Sequence changes in an antibody Fv against a DUF551 domain-containing protein

Target, a DUF551 domain-containing protein or one domain of it: MTTDNWIKVEEKLPNENETVWITNGKGWVALGCLAYVEDGYLWGISNGEIYPKDGKIMTEVDLEEELDVKFWHSVPDIPKILKQTTQDDNTR

Starting Fv: VH: QVQLVESGPALVKPTQTLTLTCSFSGFSLSADRLTISWIRQPPGKALEWLALILSERFKLYSSSLKTRLTISKDTSKSQVVLTMTNMDPVDTATYYCARVTYDVALDTVFLSLWGRGTLVTVSS VL: QPVLTQPPSASGTPGQRVTISCSGSSSNIGSNGVSWYQQVPGTAPKLLIYGNSTRRSGVPDRFSGSKSATSASLAISGLQSEDEADYYCAAQDGPRSLATVFGGGTKLTVL

Co-folded model of the target and the binder:
């Protein structure tokens, strides 16, 4: 994905069930998500377990209180061939 | 290879304070990214959740044991420490630490990786 | 005292299908995903299933999970001798909680 359109977290947050690219704008980029747990929002950073579900890329994350996320960007949907031929969505 | 290893005394006397350490290795990122829970299992009995630490400002404790438990992180040593006061023979158990993981699609939390456990015997 | 209720034991012969139930409440199983753990005697628990029905990588597809209302079930088809173990269900203790509650465990014997 080519993108110049990273979104500032102070302007808009991603949906809480959405895998996104995240960065602090300084030196790291990762897959992650925004999670709502214990009556608050926490960022999560992918642990590398990434899989397709319902046409989207999903991931397991480690939740982080102190993760300095400044920008995020959407990830593409999975390729159409995988949506049509995937039969065991419960196996990773 | 990601690993969790529990350490602490094998034997504790009643009324003493137990200190357990969960050490992590094999992670490509700082250990301060890990959310850790402690779970115990008395011999021949069920698993019992004890505590969780995400950060020094985000900790949860079992409601029945919270007055006896303290959990902390030492990120410089890649360790989580659990302290349990006023030990009693009924606290004899294998103590486990486990990695707490969240899944985006399923909006769910689970214990993805467990240490081998360490047996603590509380004996007079 | 475990928060979630499981039968204390279950048994089957090789090749059979066995199910293990897990009963909770609206605040735990009813609001959150269920995970299942296998504990072979003398070893630490190992994650089998999370999110009610999603198998962890490397878990054989003869293990399956389901949830209905405030109850969950683990099924093992094609039962094998190495499946002899204790099985624990778990859920979050409240909606969107990070705290965990466990079942009492079920000892599965393969006859």
């Amino acid at each position: 994905m080519t993108t110049d359109n990273w979104i500032k977290v102070e302007e808009k947050l991603p949906n809480e069930n959405e895998t996104v690219w995240i960065t602090n704008g300084k030196g790291w980029v990762a897959l992650g998500c925004l999670a709502y747990v214990e009556d608050g929002y926490l960022w999560g950073i992918s642990n590398g377990e990434i899989y397709p579900k319902d046409g989207k890329i999903m991931t397991e994350v480690d939740l982080e209180e102190e993760l300095d996320v400044k920008f995020w960007h959407s990830v593409p949907d999975i390729p159409k061939i995988l949506k049509q031929t995937t039969q065991d969505d419960n196996t990773r | 290879q990601v690993q969790l290893v529990e350490s602490g005394p094998a034997l504790v006397k009643p009324t003493q304070t137990l200190t357990l350490t969960c050490s992590f290795s094999g992670f490509s990122l700082s250990a301060d990214r890990l959310t850790i829970s402690w779970i115990r299992q008395p011999p021949g009995k069920a698993l019992e959740w004890l505590a969780l630490i995400l950060s020094e400002r985000f900790k949860l404790y079992s409601s029945s044991l919270k007055t006896r438990l303290t959990i902390s992180k030492d990120t410089s040593k890649s360790q989580v420490v659990l302290t349990m006061t006023n030990m009693d023979p009924v606290d004899t158990a294998t103590y486990y630490c486990a990695r707490v993981t969240y899944d985006v699609a399923l909006d769910t939390v689970f214990l993805s990786l467990w240490g081998r456990g360490t047996l603590v015997t509380v004996s007079s | 005292q475990p928060v979630l209720t499981q039968p204390p034991s279950a048994s089957g012969t090789p090749g059979q299908r066995v199910t293990i139930s897990c009963s909770g409440s609206s605040s735990n199983i009813g609001s959150n995903g269920v995970s299942w753990y296998q504990q072979v005697p003398g070893t630490a628990p190992k994650l089998l299933i999370y999110g009610n029905s999603t198998r962890r990588s490397g878990v054989p597809d003869r293990f399956s999970g389901s949830k209905s209302a405030t109850s969950a079930s683990l099924a093992i088809s094609g039962l094998q001798s190495e499946d002899e173990a204790d099985y624990y269900c778990a859920a979050q203790d409240g909606p969107r909680s990070l705290a965990t509650v466990f079942g009492g465990g079920t000892k599965l014997t393969v006859l």

All structures and outcomes below were predicted computationally, and none was verified by experiment. Numbering is sequential along each chain. Binder residues are marked VH or VL, and all others belong to the target.

The site was an acidic surface of strands and loops. In the starting model, the third VH loop (CDR-H3) paired its backbone with target Val61 and reached Cys33, Ala35, Tyr51 and Met58. Around it, arginines from both binder chains formed salt bridges with target carboxylates, including Glu60, Asp62 and Glu65. Each trial was compared with the parent sequence, the best design at that point.

1. VH p.Leu60Gly removed a CDR-H2 side chain that rested against target Glu38. Predicted affinity fell, and the change was dropped. Glycine made no lasting target contact, so the cost probably came from lost packing, perhaps with added backbone flexibility.

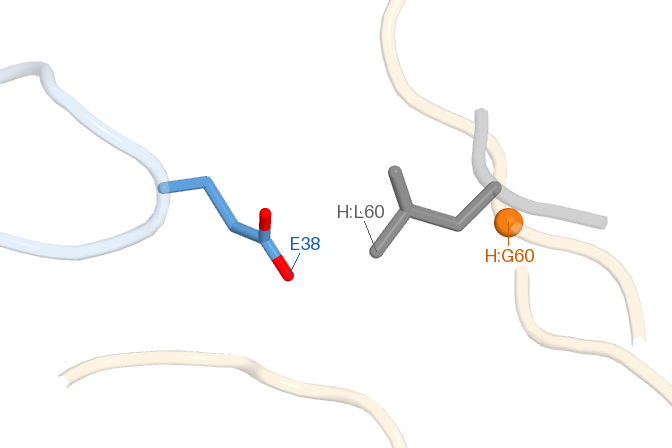
VH p.Leu60Gly beside target Glu38, with the old side chain in gray, the new residue in orange and target residues in blue. Here and below, any dashes link polar atoms that lie close in one sampled model; the text follows the consensus of the predictions, so the two can differ.

2. VH p.Arg57His replaced a CDR-H2 arginine that formed salt bridges with target Glu65 and Glu66. The change was predicted to be neutral and was not kept. Histidine only grazed the two glutamates, suggesting that these bridges added little, as is common for charge pairs exposed to water.

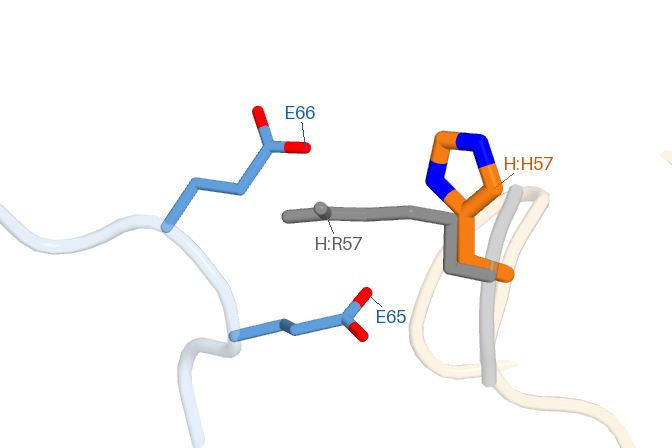
VH p.Arg57His with target Glu65 and Glu66.

3. VH p.Arg33Trp/p.Arg99Ser exchanged two arginines: the first, in CDR-H1, lay against target Glu64, and the second, in CDR-H3, paired with Asp62. The variant ranked far lower and was discarded. It could not be placed reliably on the target. Losing two positive charges at an acidic site was a plausible cause, although the bulk of tryptophan may also have mattered.

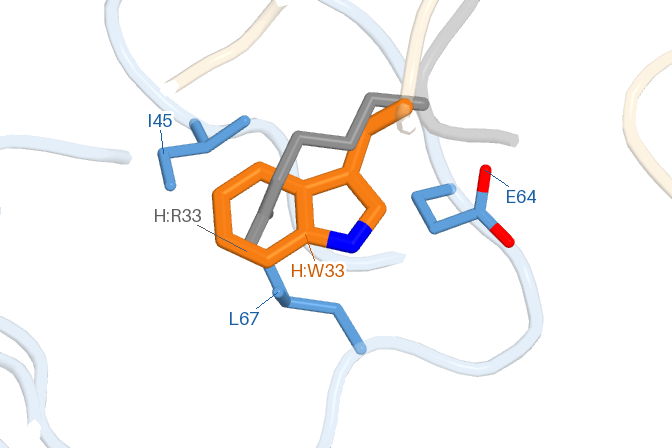
VH p.Arg33Trp with target Ile45, Glu64 and Leu67.

4. VH p.Phe58Leu/p.Val104Tyr was combined with VL p.Thr54Ser/p.Leu98Gly. VH Phe58 had touched target Glu38 and Leu42, and VH Val104 had touched Asn17 and Cys33. VL Thr54 had skimmed Asn90 and Arg92, while VL Leu98 had covered Val37, Glu38 and Leu63. Predicted affinity was much lower, and the parent sequence stood. No dependable binding geometry emerged, so crowding by tyrosine and loss of hydrophobic packing remained only possible explanations.

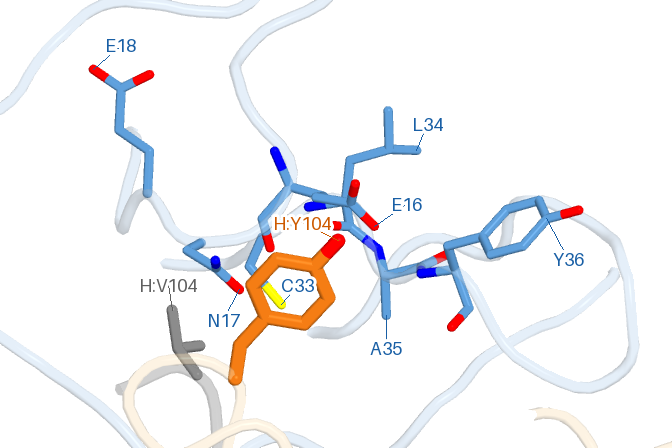
VH p.Val104Tyr laid onto the earlier design's pose, with target Glu16 to Glu18 and Cys33 to Tyr36.

5. VH p.Val109Phe enlarged a CDR-H3 residue that had no persistent target contact. The modelled interface improved, and this variant became the parent sequence. The ring reached target Val37 and Leu63, probably burying nonpolar surface that valine was too short to cover. Nearby, VH Tyr102 left Leu63 and gained a hydrogen bond to Asn17.

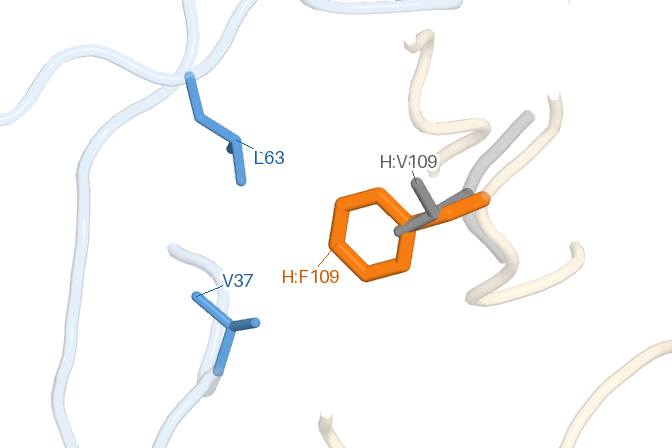
VH p.Val109Phe with target Val37 and Leu63.

6. VH p.Arg33Phe/p.Thr101Leu altered an arginine that now lay on target Ile45 and formed a salt bridge with Glu64, and a CDR-H3 threonine that sat against Glu60. The pair was predicted to be deleterious and was set aside. Phenylalanine touched Glu64 and Leu67 but offered no charge, while leucine made only marginal contact with Glu60 to Asp62. Either the lost bridge or the looser fit could have been responsible.

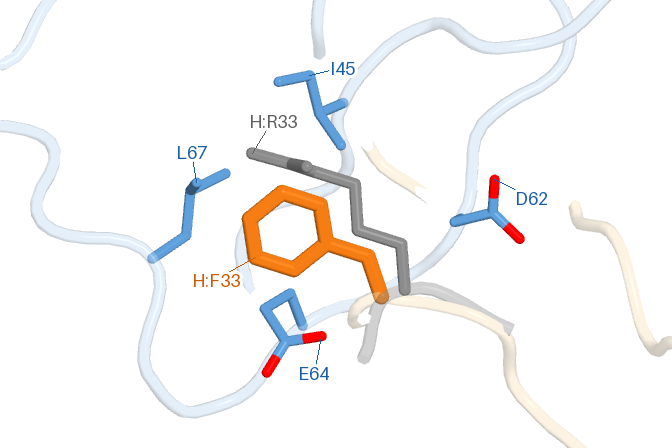
VH p.Arg33Phe with target Ile45, Asp62, Glu64 and Leu67.

7. VH p.Asp32Ser removed a CDR-H1 carboxylate at the fringe of target Glu64. Predicted affinity was essentially unchanged, and the parent sequence was retained. Serine found no stable partner, and any repulsion from the aspartate had apparently been weak.

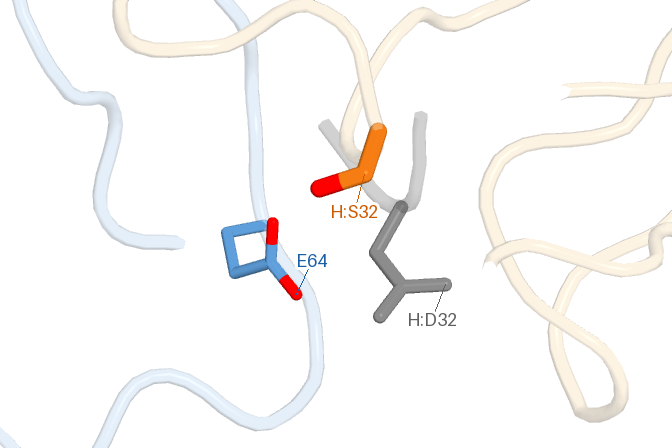
VH p.Asp32Ser with target Glu64.

8. VH p.Arg33Leu/p.Ser55Ile/p.Ala105Ser/p.Asp107Ser spanned all three VH loops. In order, the old residues had supplied the salt bridge to target Glu64, a hydrogen bond to Glu65, packing against Tyr51, Lys53 and Met58, and a hydrogen bond to Asn17. The modelled interface deteriorated sharply, and nothing was carried forward. The new serines at VH 105 and 107 hydrogen-bonded to Tyr51 and Asn17, respectively, but leucine and isoleucine merely leaned on Glu64 and Glu65. Giving those carboxylates nonpolar neighbours in place of polar partners probably contributed to the decline.

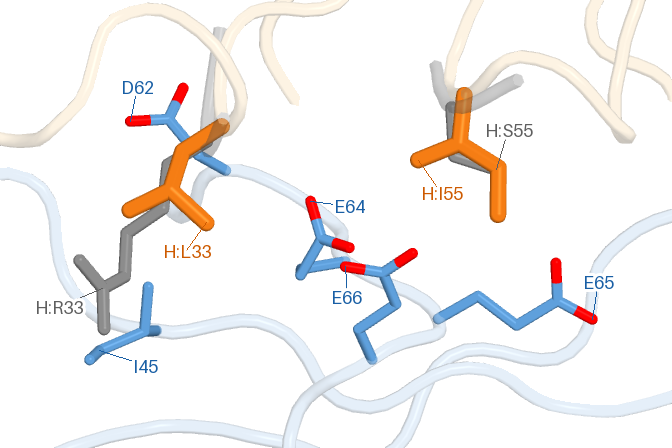
VH p.Arg33Leu/p.Ser55Ile with target Ile45, Asp62, Glu64, Glu65 and Glu66.

9. VH p.Tyr102His was paired with VL p.Ser53Asn. The CDR-H3 tyrosine had hydrogen-bonded to target Asn17 and lain across Cys33, Ala35 and Val61, whereas the serine had no regular partner. This design ranked lower and was not adopted. Histidine kept the packing and backbone bond at Val61 but lost the other contacts, and the new asparagine touched Asn90. The smaller ring may have left too much of the nonpolar patch uncovered.

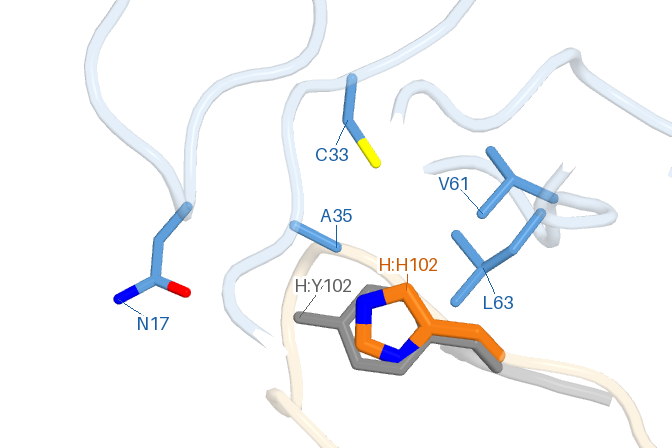
VH p.Tyr102His with target Asn17, Cys33, Ala35, Val61 and Leu63.

10. VH p.Leu29Phe/p.Tyr102Lys replaced the same tyrosine, along with a CDR-H1 leucine that contacted target Asn47. Predicted affinity stayed about level, so the parent sequence remained. Phenylalanine only brushed Asp62. Lysine lacked the Asn17 hydrogen bond but preserved the backbone pairing and the packing against Cys33, Ala35 and Val61, suggesting that its long methylene chain could stand in for the ring.

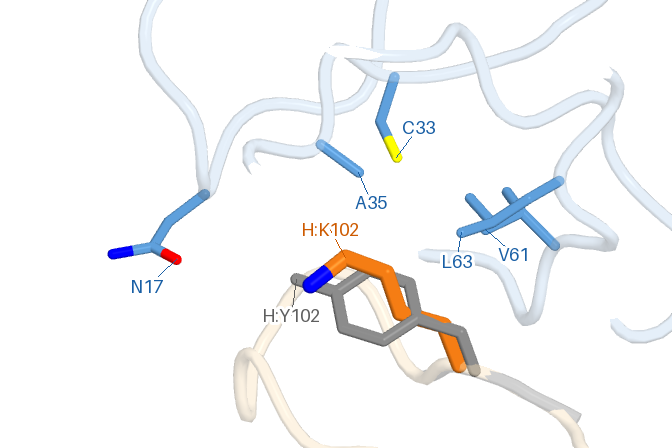
VH p.Tyr102Lys with target Asn17, Cys33, Ala35, Val61 and Leu63.

11. VH p.Val104Met accompanied VL p.Arg55Tyr/p.Arg56Asp/p.Ser57Ile. The valine had nestled among target Asn17, Glu18, Cys33, Met58 and Val61, with a backbone bond to Thr59. In CDR-L2, VL Arg55 had hydrogen-bonded to Thr91, VL Arg56 had paired with Glu60, and VL Ser57 had grazed Arg92. Predicted affinity fell steeply, and the set was rejected. Methionine reached Thr19 but lost the backbone bond, VL positions 55 and 56 disengaged, and isoleucine scarcely met Glu49. Charge reversal beside Glu60 and a disturbed CDR-H3 backbone were both plausible causes.

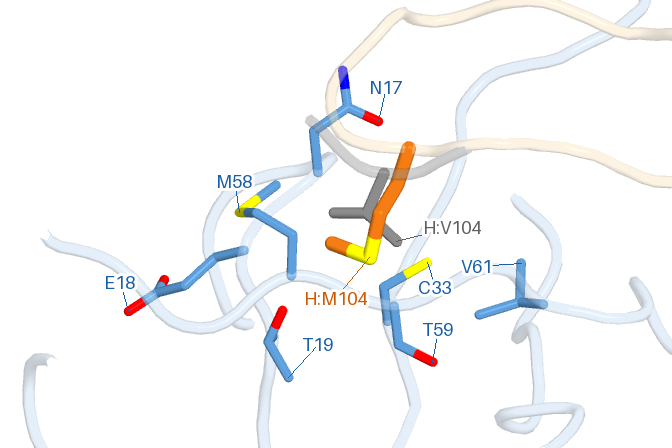
VH p.Val104Met with target Asn17, Glu18, Thr19, Cys33, Met58, Thr59 and Val61.

12. VH p.Leu29Phe/p.Asp32Ser/p.Tyr102Lys/p.Leu106Ser joined the changes of trials 7 and 10, at residues facing target Asn47, Glu64 and the Cys33 patch, with replacement of a CDR-H3 leucine that lightly touched Lys53. The combination was predicted to be beneficial and became the parent sequence. VH Lys102 kept its packing and now hydrogen-bonded to the backbone of Glu16 and Leu34, whose carbonyl oxygens suit an ammonium group. VH Ser32 bonded to Glu64, while VH Phe29 and VH Ser106 made little or no contact. The new bonds or the removal of a largely unused hydrophobic side chain may have helped, but no single change could be credited.

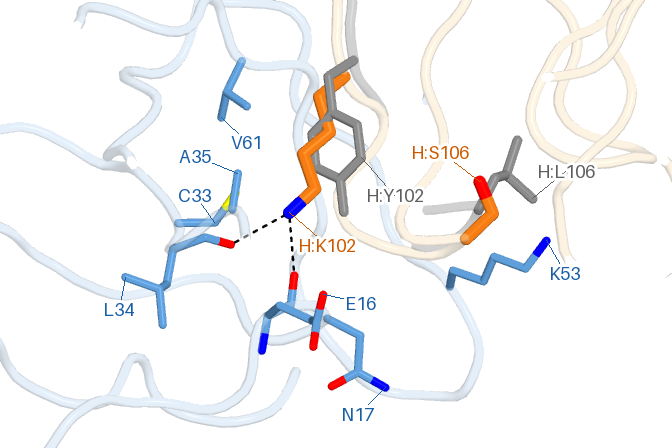
VH p.Tyr102Lys/p.Leu106Ser with target Glu16, Asn17, Cys33, Leu34, Ala35, Lys53 and Val61.

13. VH p.Val104Thr swapped a methyl for a hydroxyl in the pocket lined by target Asn17, Glu18, Cys33, Met58 and Thr59. Predicted affinity was lower, and valine stayed. Threonine kept the backbone pairing and added hydrogen bonds to Thr19 and the Thr59 backbone, yet packed only against Cys33. The added bonds probably did not repay the lost packing and the cost of stripping water from a hydroxyl.

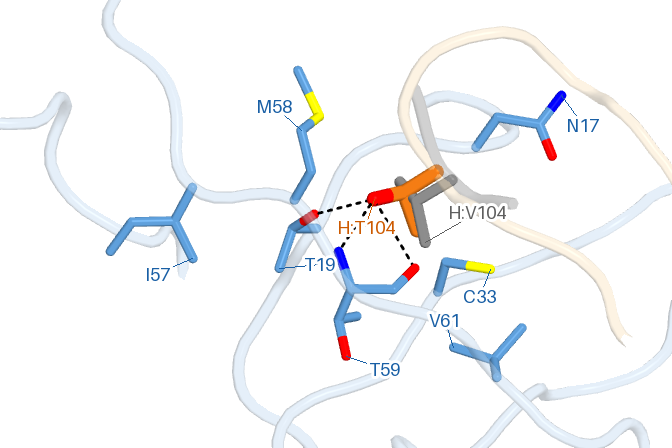
VH p.Val104Thr with target Asn17, Thr19, Cys33, Ile57, Met58, Thr59 and Val61.

14. VH p.Arg57Asn/p.Leu60Arg moved a positive charge along CDR-H2. By this stage the old arginine lay against target Glu65 without a salt bridge, and the leucine hardly reached Glu38. Predicted affinity rose, and both changes entered the parent sequence. VH Arg60 formed a salt bridge with Glu38, while VH Asn57 only skimmed Glu65. The new bridge was the likelier source of the gain, given the tolerance at VH 57 in trial 2, though neither change was tested alone.

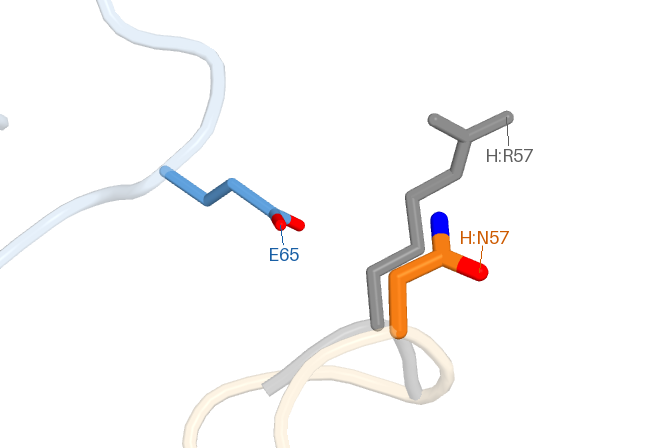
VH p.Arg57Asn with target Glu65.

15. VH p.Val104Ile/p.Phe109Met varied the valine in the pocket by target Cys33 and Met58 and the phenylalanine resting on Leu63. The variant ranked lower and was abandoned. Isoleucine held the Thr59 backbone bond and traded Glu18 for Thr19 and Val61, and methionine still met Leu63. These local contacts did not explain the result, although the loss of hydrogen bonds from VH Ser32 to Glu64 and VH Thr101 to Asp62 hinted at a shifted fit.

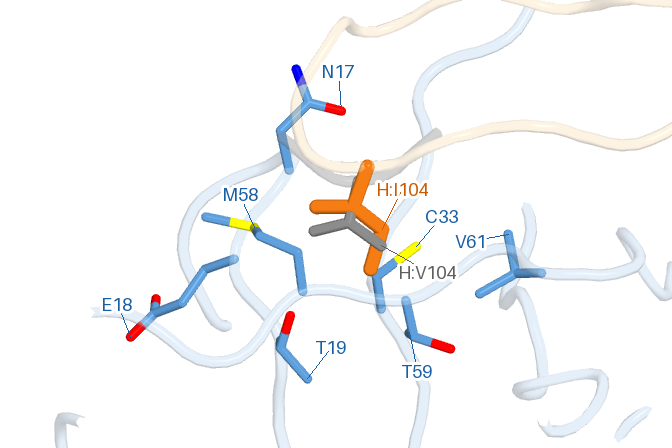
VH p.Val104Ile with target Asn17, Glu18, Thr19, Cys33, Met58, Thr59 and Val61.

16. VH p.Asp103Val replaced the CDR-H3 aspartate that hydrogen-bonded to target Tyr51. This single change was predicted to be strongly deleterious and was not kept. Valine made only glancing contact with Tyr51 and Met58 to Glu60, and the bonds from VH Thr101 to Asp62 and VH Lys102 to Glu16 disappeared. The aspartate probably both anchored the loop to Tyr51 and helped position its neighbours.

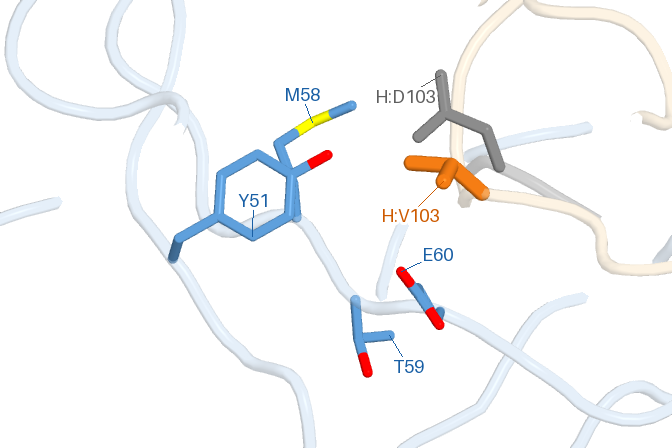
VH p.Asp103Val with target Tyr51, Met58, Thr59 and Glu60.

17. VH p.Ser112Tyr was tested with VL p.Arg56Lys. The CDR-H3 serine had just reached target Glu60, against which the arginine packed and formed a salt bridge. The modelled interface deteriorated, leaving the parent sequence in place. Tyrosine gained packing and a hydrogen bond at Glu49, but lysine held no lasting contact. Positive charge alone may not have replaced the broad guanidinium group, or the tyrosine may have disturbed the pairing.

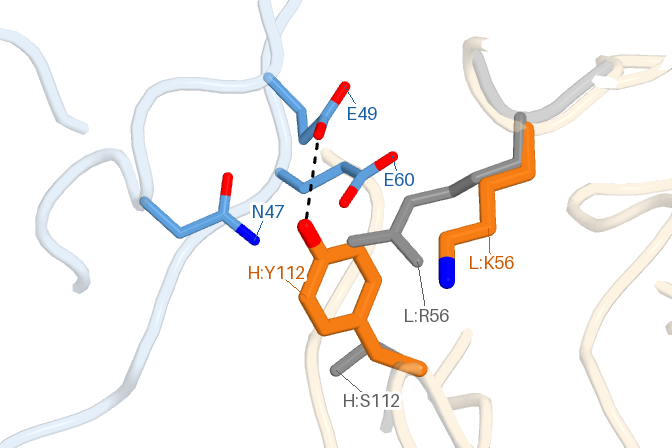
VH p.Ser112Tyr and VL p.Arg56Lys with target Asn47, Glu49 and Glu60.

The best design overall came from trial 14: VH: QVQLVESGPALVKPTQTLTLTCSFSGFSFSASRLTISWIRQPPGKALEWLALILSENFKRYSSSLKTRLTISKDTSKSQVVLTMTNMDPVDTATYYCARVTKDVASDTFFLSLWGRGTLVTVSS VL: QPVLTQPPSASGTPGQRVTISCSGSSSNIGSNGVSWYQQVPGTAPKLLIYGNSTRRSGVPDRFSGSKSATSASLAISGLQSEDEADYYCAAQDGPRSLATVFGGGTKLTVL

It carried VH p.Leu29Phe/p.Asp32Ser/p.Arg57Asn/p.Leu60Arg/p.Tyr102Lys/p.Leu106Ser/p.Val109Phe, accumulated in trials 5, 12 and 14, with VL unchanged. It ranked far higher than the starting Fv, and its interface was predicted with confidence.

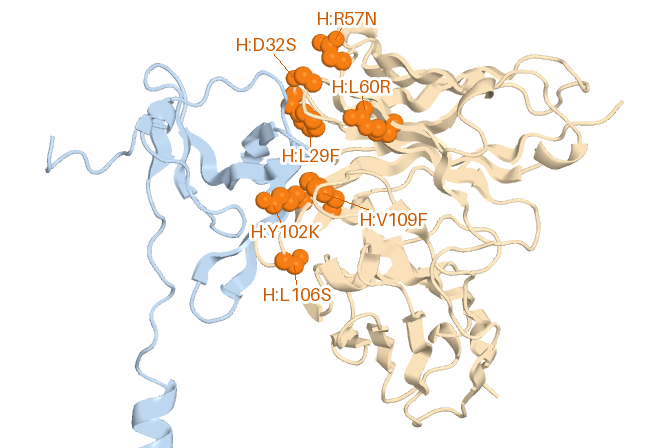
The final complex, with the target in pale blue, the binder in pale orange and side chains that differ from the start as orange spheres.

The predictions favored a CDR-H3 paired through its backbone with target Thr59 and Val61. The clearest preferences came from single changes: aspartate at VH 103 to accept a hydrogen bond from Tyr51, compact nonpolar valine at VH 104 between Cys33 and Met58, and phenylalanine at VH 109 to reach Leu63. VH 102 appeared to need a side chain long enough to cover Cys33 and Ala35, with lysine also able to bond to the target backbone.

Around this core, the favored designs matched target carboxylates with arginines: VH 33 to Glu64, VH 60 to Glu38, VH 99 to Asp62 and VL 56 to Glu60. Serines at VH 32 and VH 55 added hydrogen bonds to Glu64 and Glu65. Support for these positions came from combined changes and was less certain, and placement seemed to matter more than total charge, since VH Arg57 was dispensable. The predictions argued against hydrophobic replacements for these polar partners or for VH Asp103, an acidic residue facing Glu60, and a larger or more polar side chain at VH 104.